Designing a nanobody against a Methylomonas PilZ domain protein

How can one binder suit a surface that is both oily and charged? The site on this target, a PilZ domain-containing protein from Methylomonas, mixes hydrophobic side chains with acidic and basic ones across helices and loops. A nanobody must cover the oily parts without burying charges that have no partner.

The target sequence, possibly one domain of the protein: MTPKDLPMIDFDELDLEIELDSLLINKRISVRYRRNDIQAMLKTRSFLFPRLFRVALLDISSKGAAIISHKKLRSNSRVSFFLQFKDGRRFTISGKVANTQAAPRYGLKFDTYQTELAEHLLHTQTDLLFG

The starting nanobody: QVQLVESGGGLVQAGGSLRLSCAASGFTDGILIMAWYRQAPGKEREWVAAILTGSSSTRYADSVKGRFTISRDNAKNTVYLQMNSLKPEDTAVYYCNVLAIAEDEYLGNYWGQGTQVTVSA

The predicted pose of the binder on its target:
């Protein structure tokens, strides 16, 4: 199911931000976002060829991500996940490759709930206010 | 399974009142915003009123302020639009809209099928 655009609402942006933080971030509710404004890179722990390489981001949440990788990834292998938003904000996240049913699509599971990422995703989601 | 079921539309004379209802099911604590929109023939869909489910803060389009009241029943996940002092210009299909988190954890807008409101002169 693809999220639809939010309705245009004449709320103060600060009031809406406070409301959504209280309902989602403070309660640690996980939300998946499909975004096209985030560059994602993955670093594997190979000693022979430690490589940082670009991956396509399918969706992202405070707990994980779905990616497309041109490199084969092993279940449960450890990775560093790097995100850069168009606005310049960057995140570095430790995690593991989750099981997936179809290469080249992989799931990533973060080691911890990523509160600052969740806040930034929510506060920069462009579809929250629309006409 | 997410469902929005609207009711309460109909034909009414100018100056009359109607109360629209929208029952939301398949959401428990994931509803963030409940809203009403309307669309007259040949016009773009426009928002009418909204309520934030946390604070119960409400907002209204200028064209309906003082005449329409949005409210919700927390126990039933139902939103209402009380429409008083109706005018022919209020004639439209009224749509319920919910911004919510579904079980797949995606944030989404959910729309009802709409209910016709016709206000005769």
């Amino acid at each position: 199911m693809t999220p639809k655009d939010l309705p245009m609402i004449d709320f103060d942006e600060l009031d809406l931000e406070i409301e959504l933080d209280s309902l989602l971030i403070n309660k640690r509710i996980s939300v998946r976002y499909r975004r096209n404004d985030i560059q994602a890179m993955l670093k594997t722990r190979s000693f022979l060829f430690p490589r940082l390489f670009r991956v396509a981001l399918l969706d992202i949440s405070s707990k994980g991500a779905a990616i497309i990788s041109h490199k084969k990834l092993r279940s449960n292998s450890r990775v560093s996940f790097f995100l850069q938003f168009k606005d310049g904000r960057r995140f570095t996240i430790s995690g593991k490759v989750a099981n997936t049913q179809a290469a080249p699509r992989y799931g990533l599971k973060f080691d911890t709930y990523q509160t600052e990422l969740a806040e930034h995703l929510l506060h920069t989601q462009t579809d929250l206010l629309f006409g | 399974q997410v469902q929005l079921v609207e009711s309460g539309g109909g034909l009414v004379q100018a100056g009359g009142s109607l109360r629209l209802s929208c029952a939301a099911s398949g959401f428990t604590d994931g509803i963030l915003i409940m809203a009403w929109y309307r669309q007259a023939p040949g016009k773009e869909r426009e928002w009418v009123a909204a309520i934030l489910t946390g604070s119960s803060s409400t907002r209204y389009a200028d064209s309906v302020k003082g005449r329409f009241t949005i409210s919700r029943d927390n126990a039933k996940n139902t939103v209402y639009l009380q429409m008083n002092s109706l005018k022919p210009e209020d004639t439209a299909v009224y749509y319920c809209n919910v911004l919510a988190i579904a079980e797949d954890e995606y944030l989404g807008n959910y729309w009802g099928q709409g209910t016709q409101v016709t206000v005769s002169a």

All structures and outcomes here come from computational prediction, and none is measured. Residues are numbered sequentially along each chain, without an antibody numbering scheme. Each variant is built from and compared with the template, meaning the best design so far.

1. What happens when Y106Q and N109D are made together in the binder's CDR3? Predicted affinity falls sharply. In the template, Y106 lies against the target's R32, R34 and D59 and hydrogen-bonds to D59, while N109 rests on the target's F130. The variant cannot be placed reliably, so its contacts are unknown, and either change or both could be responsible.

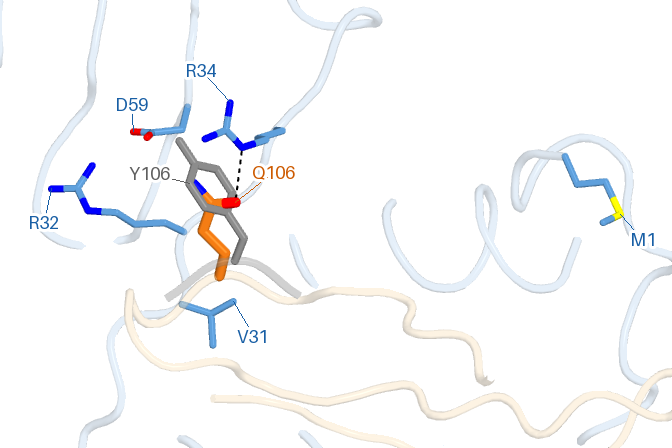
Y106Q near the target's R32, R34 and D59, with the old side chain in gray, the new one in orange and target residues in blue. Each close-up shows one of several predicted models, with close polar atoms joined by dashes; the text goes by what most predictions agree on, which may be fewer bonds.

2. How does G54I in CDR2 fare? This variant is expected to be a weaker binder. The template's G54 hydrogen-bonds through its backbone to E19 on a target helix. Isoleucine can in principle make the same bond, and with no dependable model of the complex, the contacts do not explain the loss.

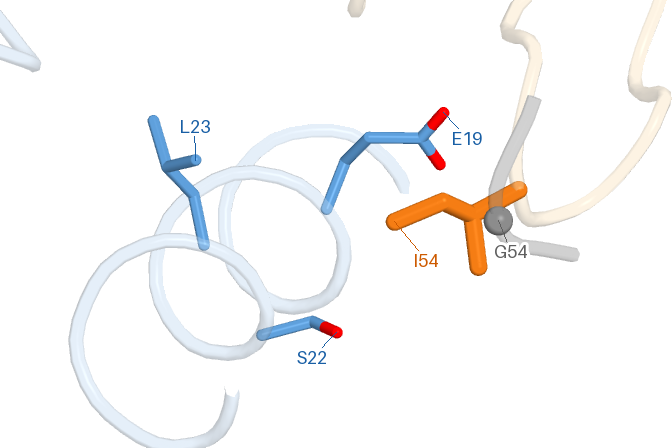
G54I beside the target's E19, S22 and L23.

3. What does T58D, also in CDR2, do? It is predicted to be tolerated, with no gain. T58 only grazes the target's F11, and the aspartate makes no lasting contact. The binder shifts, and its L32, A50 and R59 each give up a contact. Position 58 seems peripheral, and the template stays as it is.

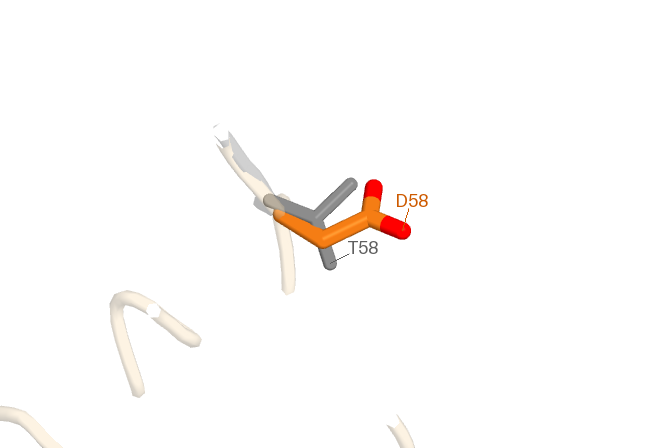
T58D, with the old binder laid onto the new pose and no target residue near enough to draw.

4. What if the binder takes G54D? The change is computed to be unfavorable. It puts a carboxylate where glycine's backbone bonds to the target's E19, itself an acid. Repulsion is plausible, but the variant's position on the target is too uncertain to confirm it.

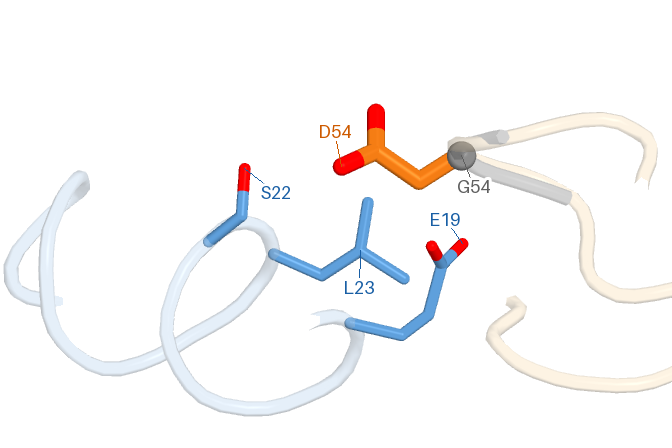
G54D laid onto the template's pose, near the target's E19, S22 and L23.

5. What follows from Y106R in CDR3? Predicted affinity is about level, and the template is kept. Like tyrosine, arginine lies against the target's R32 and R34. It replaces the hydrogen bond to D59 with a salt bridge, but brings positive charge close to R34, and the two effects may cancel. The binder also moves, loosening the hold of its A50 and R59 on the target's I9 and D10.

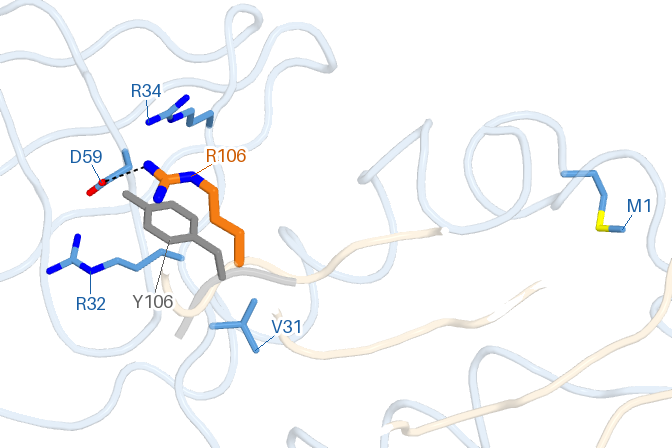
Y106R among the target's R32, R34 and D59.

6. How does the binder respond to L32P in CDR1 combined with N109Q in CDR3? The pair is predicted to destabilize the complex. The template's L32 covers the target's helical L20, L23 and L24, and N109 meets the target's F130. Proline could shrink that hydrophobic cover or bend the loop, but no clear binding geometry emerges and neither change is tested alone.

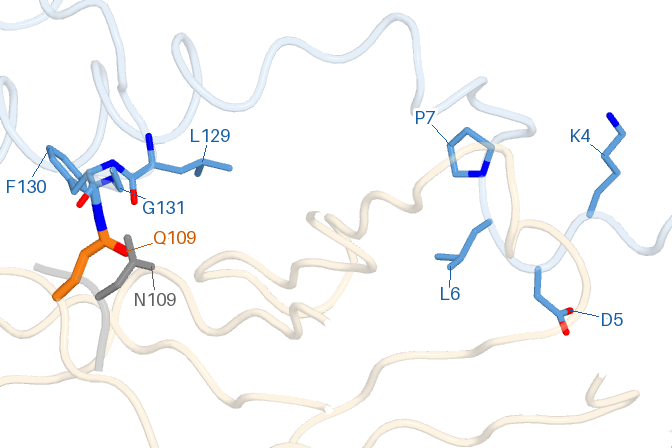
N109Q near the target's L6, P7, L129 and F130.

7. What is the effect of L52E in CDR2? It is predicted to be damaging. The binder's L52 fits against the target's F11 and E19. Glutamate would swap a hydrocarbon side chain for a charge between an aromatic ring and another acid. That mismatch is a likely cause, though the variant yields no trustworthy arrangement to inspect.

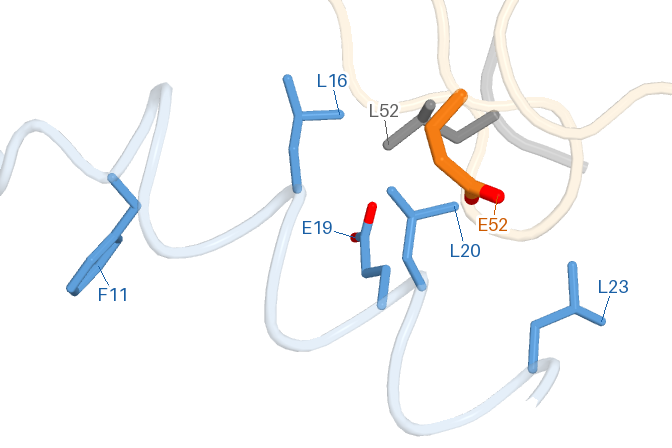
L52E near the target's F11, L16 and E19.

8. Where does L99A in CDR3 leave the design? Predicted affinity falls. The binder's L99 merely brushes the target's L128, yet with alanine the complex is no longer modelled with confidence. So light a contact explains little; the leucine may instead help support the loop.

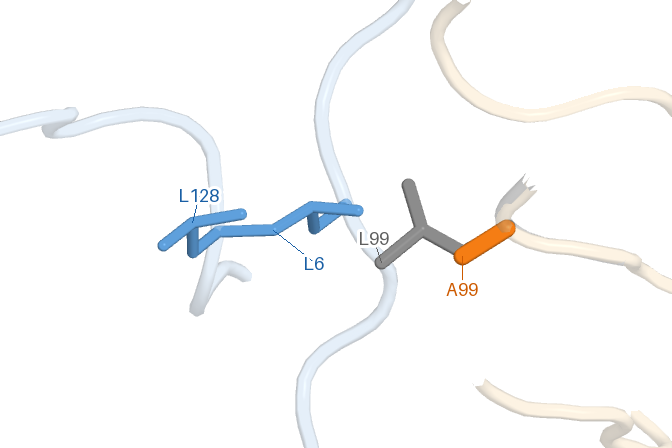
L99A laid onto the template's pose, near the target's L6 and L128.

9. What comes of pairing L52I in CDR2 with Y106D in CDR3? A weaker binder is expected. Isoleucine moves a branch closer to the backbone at the position facing the target's F11 and E19. Aspartate puts a short acid in place of the ring that spans the target's R32, R34 and D59. The new contacts are unresolved, and the two effects cannot be separated.

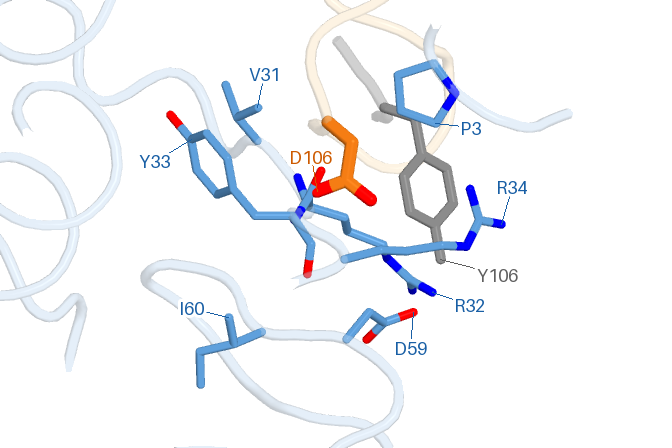
Y106D laid onto the template's pose, near the target's R32, R34 and D59.

10. What does N97W at the base of CDR3 bring? The computed effect is roughly neutral. The binder's N97 has no consistent partner, whereas tryptophan reaches the target's I9 and L129. The binder settles differently, adding contacts with the target's L16, I29 and F130 while losing one with L24. More hydrophobic contact is evidently no guarantee of a predicted gain, and the change is not kept.

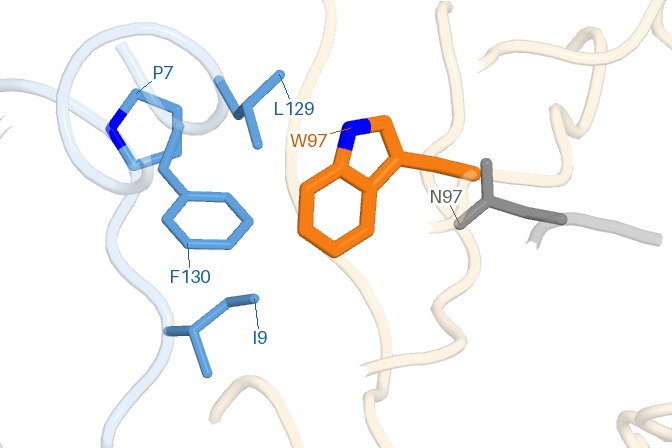
N97W near the target's P7, I9, L129 and F130.

11. How does G54T in CDR2 compare with the template? It is computed to be unfavorable. Threonine adds a small, branched, polar side chain where glycine bonds to the target's E19, and the placement becomes uncertain. Three chemically different replacements have now lowered predicted affinity on this template, without contacts that show why.

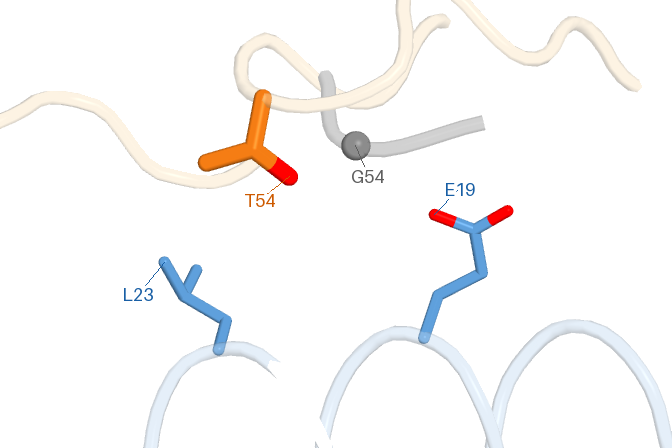
G54T beside the target's E19 and L23.

12. What is the result of Y106E in CDR3? Predicted affinity rises sharply. Glutamate gives up tyrosine's contacts with the target's D59 and forms a salt bridge with R34. An acid plausibly suits this pair of target arginines, R32 and R34, and glutamate reaches farther than aspartate, which was tried only alongside another change. Elsewhere the binder's L32, I33 and I101 pick up the target's E19, F11 and I29 respectively, while L32 and I101 leave L24. This variant becomes the template.

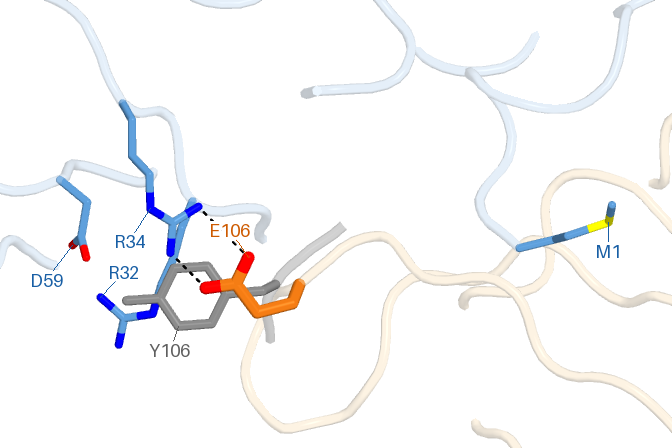
Y106E near the target's R32, R34 and D59.

13. What do G54I and S57T in CDR2 do on this template? Together they are predicted to be advantageous. I54 keeps the backbone bond to the target's E19 and lays its side chain across E19, S22, L23 and K27. T57 sits against the target's F11, which serine only skimmed. The added packing appears to outweigh the binder's E105 losing a hydrogen bond to the target's S30 and a salt bridge with R32. G54I alone lowered predicted affinity in variant 2, so its effect may depend on S57T or Y106E, or T57 may supply the gain. Both changes join the template.

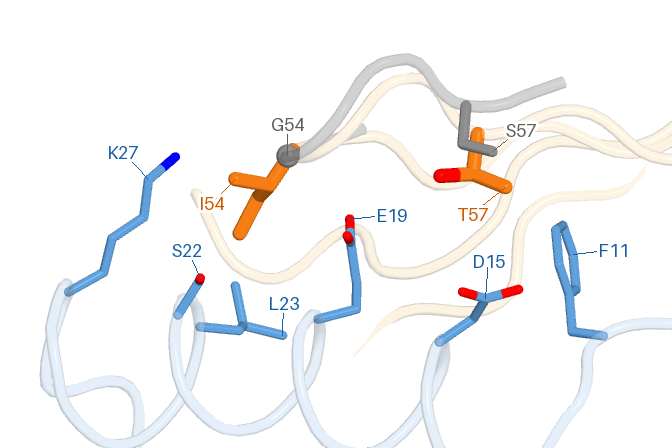
G54I and S57T near the target's F11, E19, S22, L23 and K27.

14. How does L107R in CDR3 turn out? It is predicted to destabilize the complex severely. The binder's L107 nestles against L129 and F130 near the end of the target chain. These hydrophobic side chains offer arginine no countercharge, which probably accounts for the loss, although the variant cannot be positioned with any certainty.

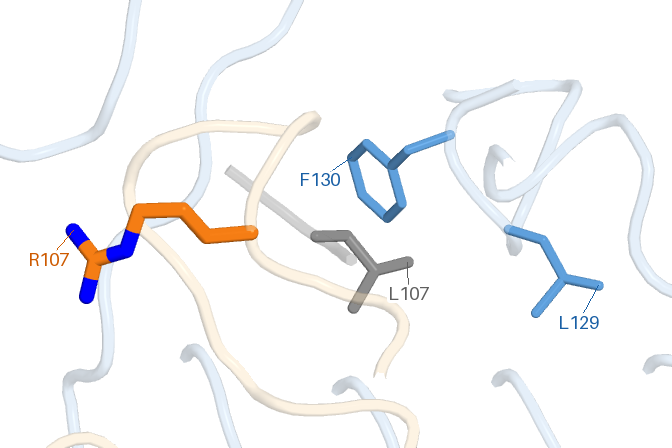
L107R laid onto the template's pose, beside the target's L129 and F130.

15. What happens with G30K in CDR1? The variant is expected to be a much weaker binder. The binder's G30 makes only glancing contact with the target's L23 and I29. Lysine might crowd that spot, be repelled by the target's nearby K27 and R28, or disturb a turn that relies on glycine. No reliable structure is available to decide among these.

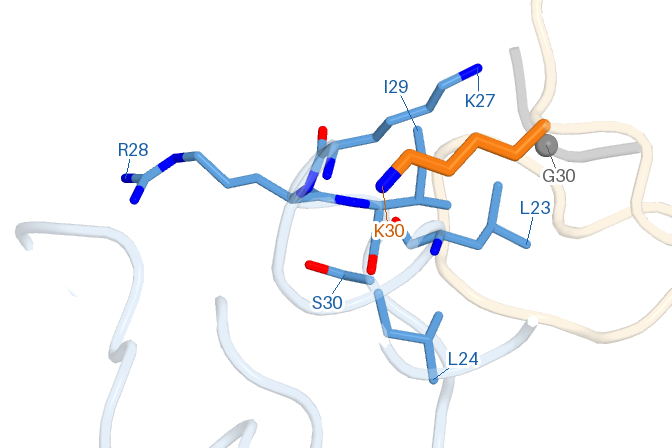
G30K laid onto the template's pose, near the target's L23, K27, R28 and I29.

16. What is the combined effect of L32I in CDR1 and I54P in CDR2? Predicted affinity drops steeply. I32 still meets the target's L20 and L23 but no longer E19. P54 retains packing against E19, S22 and L23, yet loses K27 and, having no backbone NH, the hydrogen bond to E19. The binder's T53 also loses its bond to E19, T57 leaves F11 and E106 leaves R32, although E105 regains its two polar links. A disrupted grip on E19 is a reasonable explanation, but neither change is isolated.

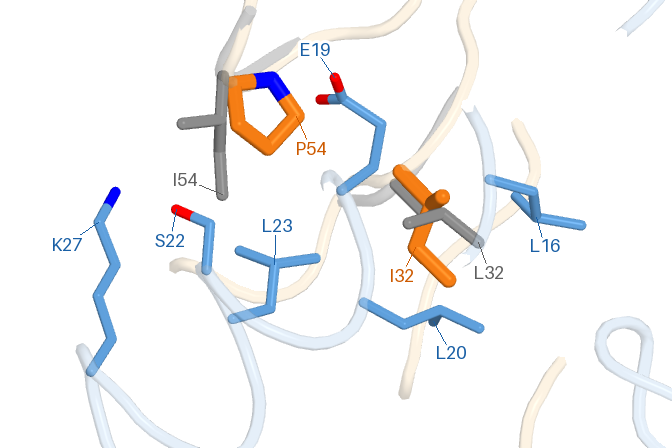
I54P and L32I along the target's E19, L20, S22, L23 and K27.

17. What does S55R in CDR2 do to the design? It is computed to be unfavorable. The binder's S55 hydrogen-bonds to the target's E19 through both backbone and side chain. Arginine keeps the backbone bond, forms salt bridges with D15 and E19, bonds to the D15 backbone and touches I18. However, the binder's T57 and R59 lose packing against the target's F11 and D10. Exposed salt bridges may repay too little for those losses and for serine's compact bond.

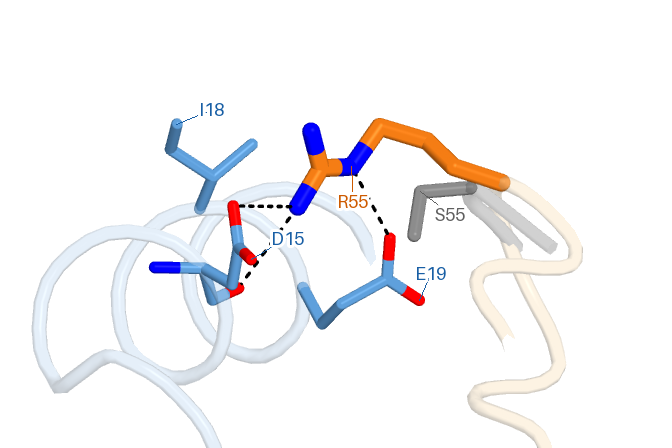
S55R near the target's D15, I18 and E19.

18. How do L52R in CDR2 and D104L in CDR3 fare together? They are predicted to be highly damaging. In the template, L52 lies against the target's F11, D15 and E19, and D104 makes a backbone hydrogen bond to the target's R32. Arginine could find acids nearby but may fit poorly against F11, and leucine removes a negative charge near a basic patch. The variant's contacts are undetermined, so the cost cannot be assigned to either change.

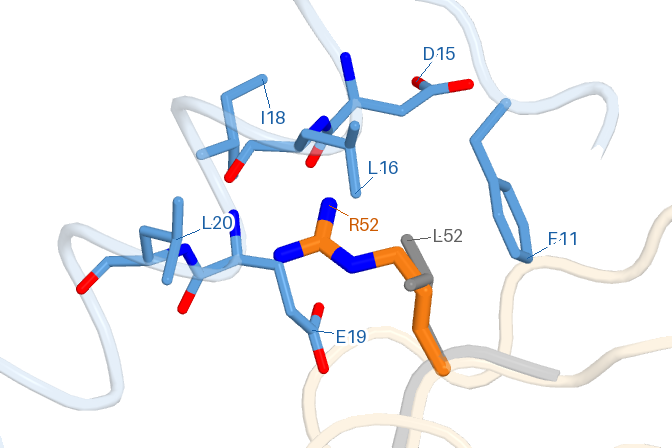
L52R laid onto the template's pose, near the target's F11, D15 and E19.

The best design overall is variant 13, which carries G54I, S57T and Y106E. Its interface is modelled with confidence, and it is expected to be a much stronger binder than the starting nanobody.

Its sequence: QVQLVESGGGLVQAGGSLRLSCAASGFTDGILIMAWYRQAPGKEREWVAAILTISSTTRYADSVKGRFTISRDNAKNTVYLQMNSLKPEDTAVYYCNVLAIAEDEELGNYWGQGTQVTVSA

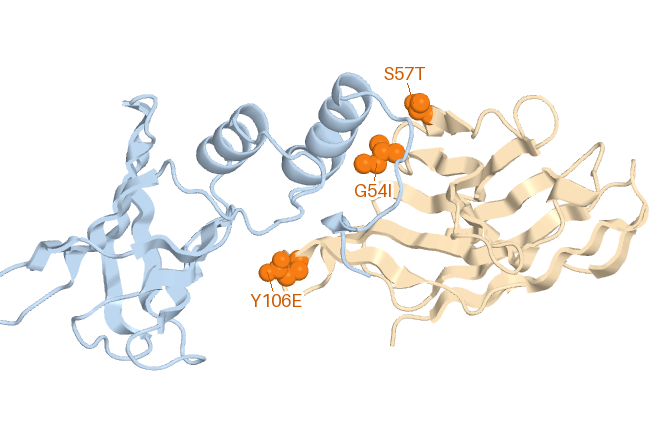
The whole final complex, with the target in pale blue, the binder in pale orange and the side chains that differ from the start as orange spheres.

So what does this target want from a binder? The predictions favor hydrophobic cover in several places: the binder's I33, Y37, W47, A50 and L52 over the target's P7, I9 and F11, L32 against L20 and L23, I101 against I29 and V31, and L107 against L129 and F130. The target's E19 is held by backbone hydrogen bonds from binder positions 53 to 55 and by the small S55 side chain, while the binder's R59 pairs with D15. At the target's R32 and R34, the predictions favor backbone bonds from the binder's D104 and E105 and, most clearly, glutamate at 106. Isoleucine at 54 is favored only as tested, together with T57 and E106.

The predictions argue against charged side chains at the hydrophobic positions 52 and 107, lysine at 30, arginine at 55 and trimming L99. Proline at 32 or 54 is also suspect, though each appears only with a second change. An extra contact or salt bridge is worth judging by what happens to the rest of the modelled interface.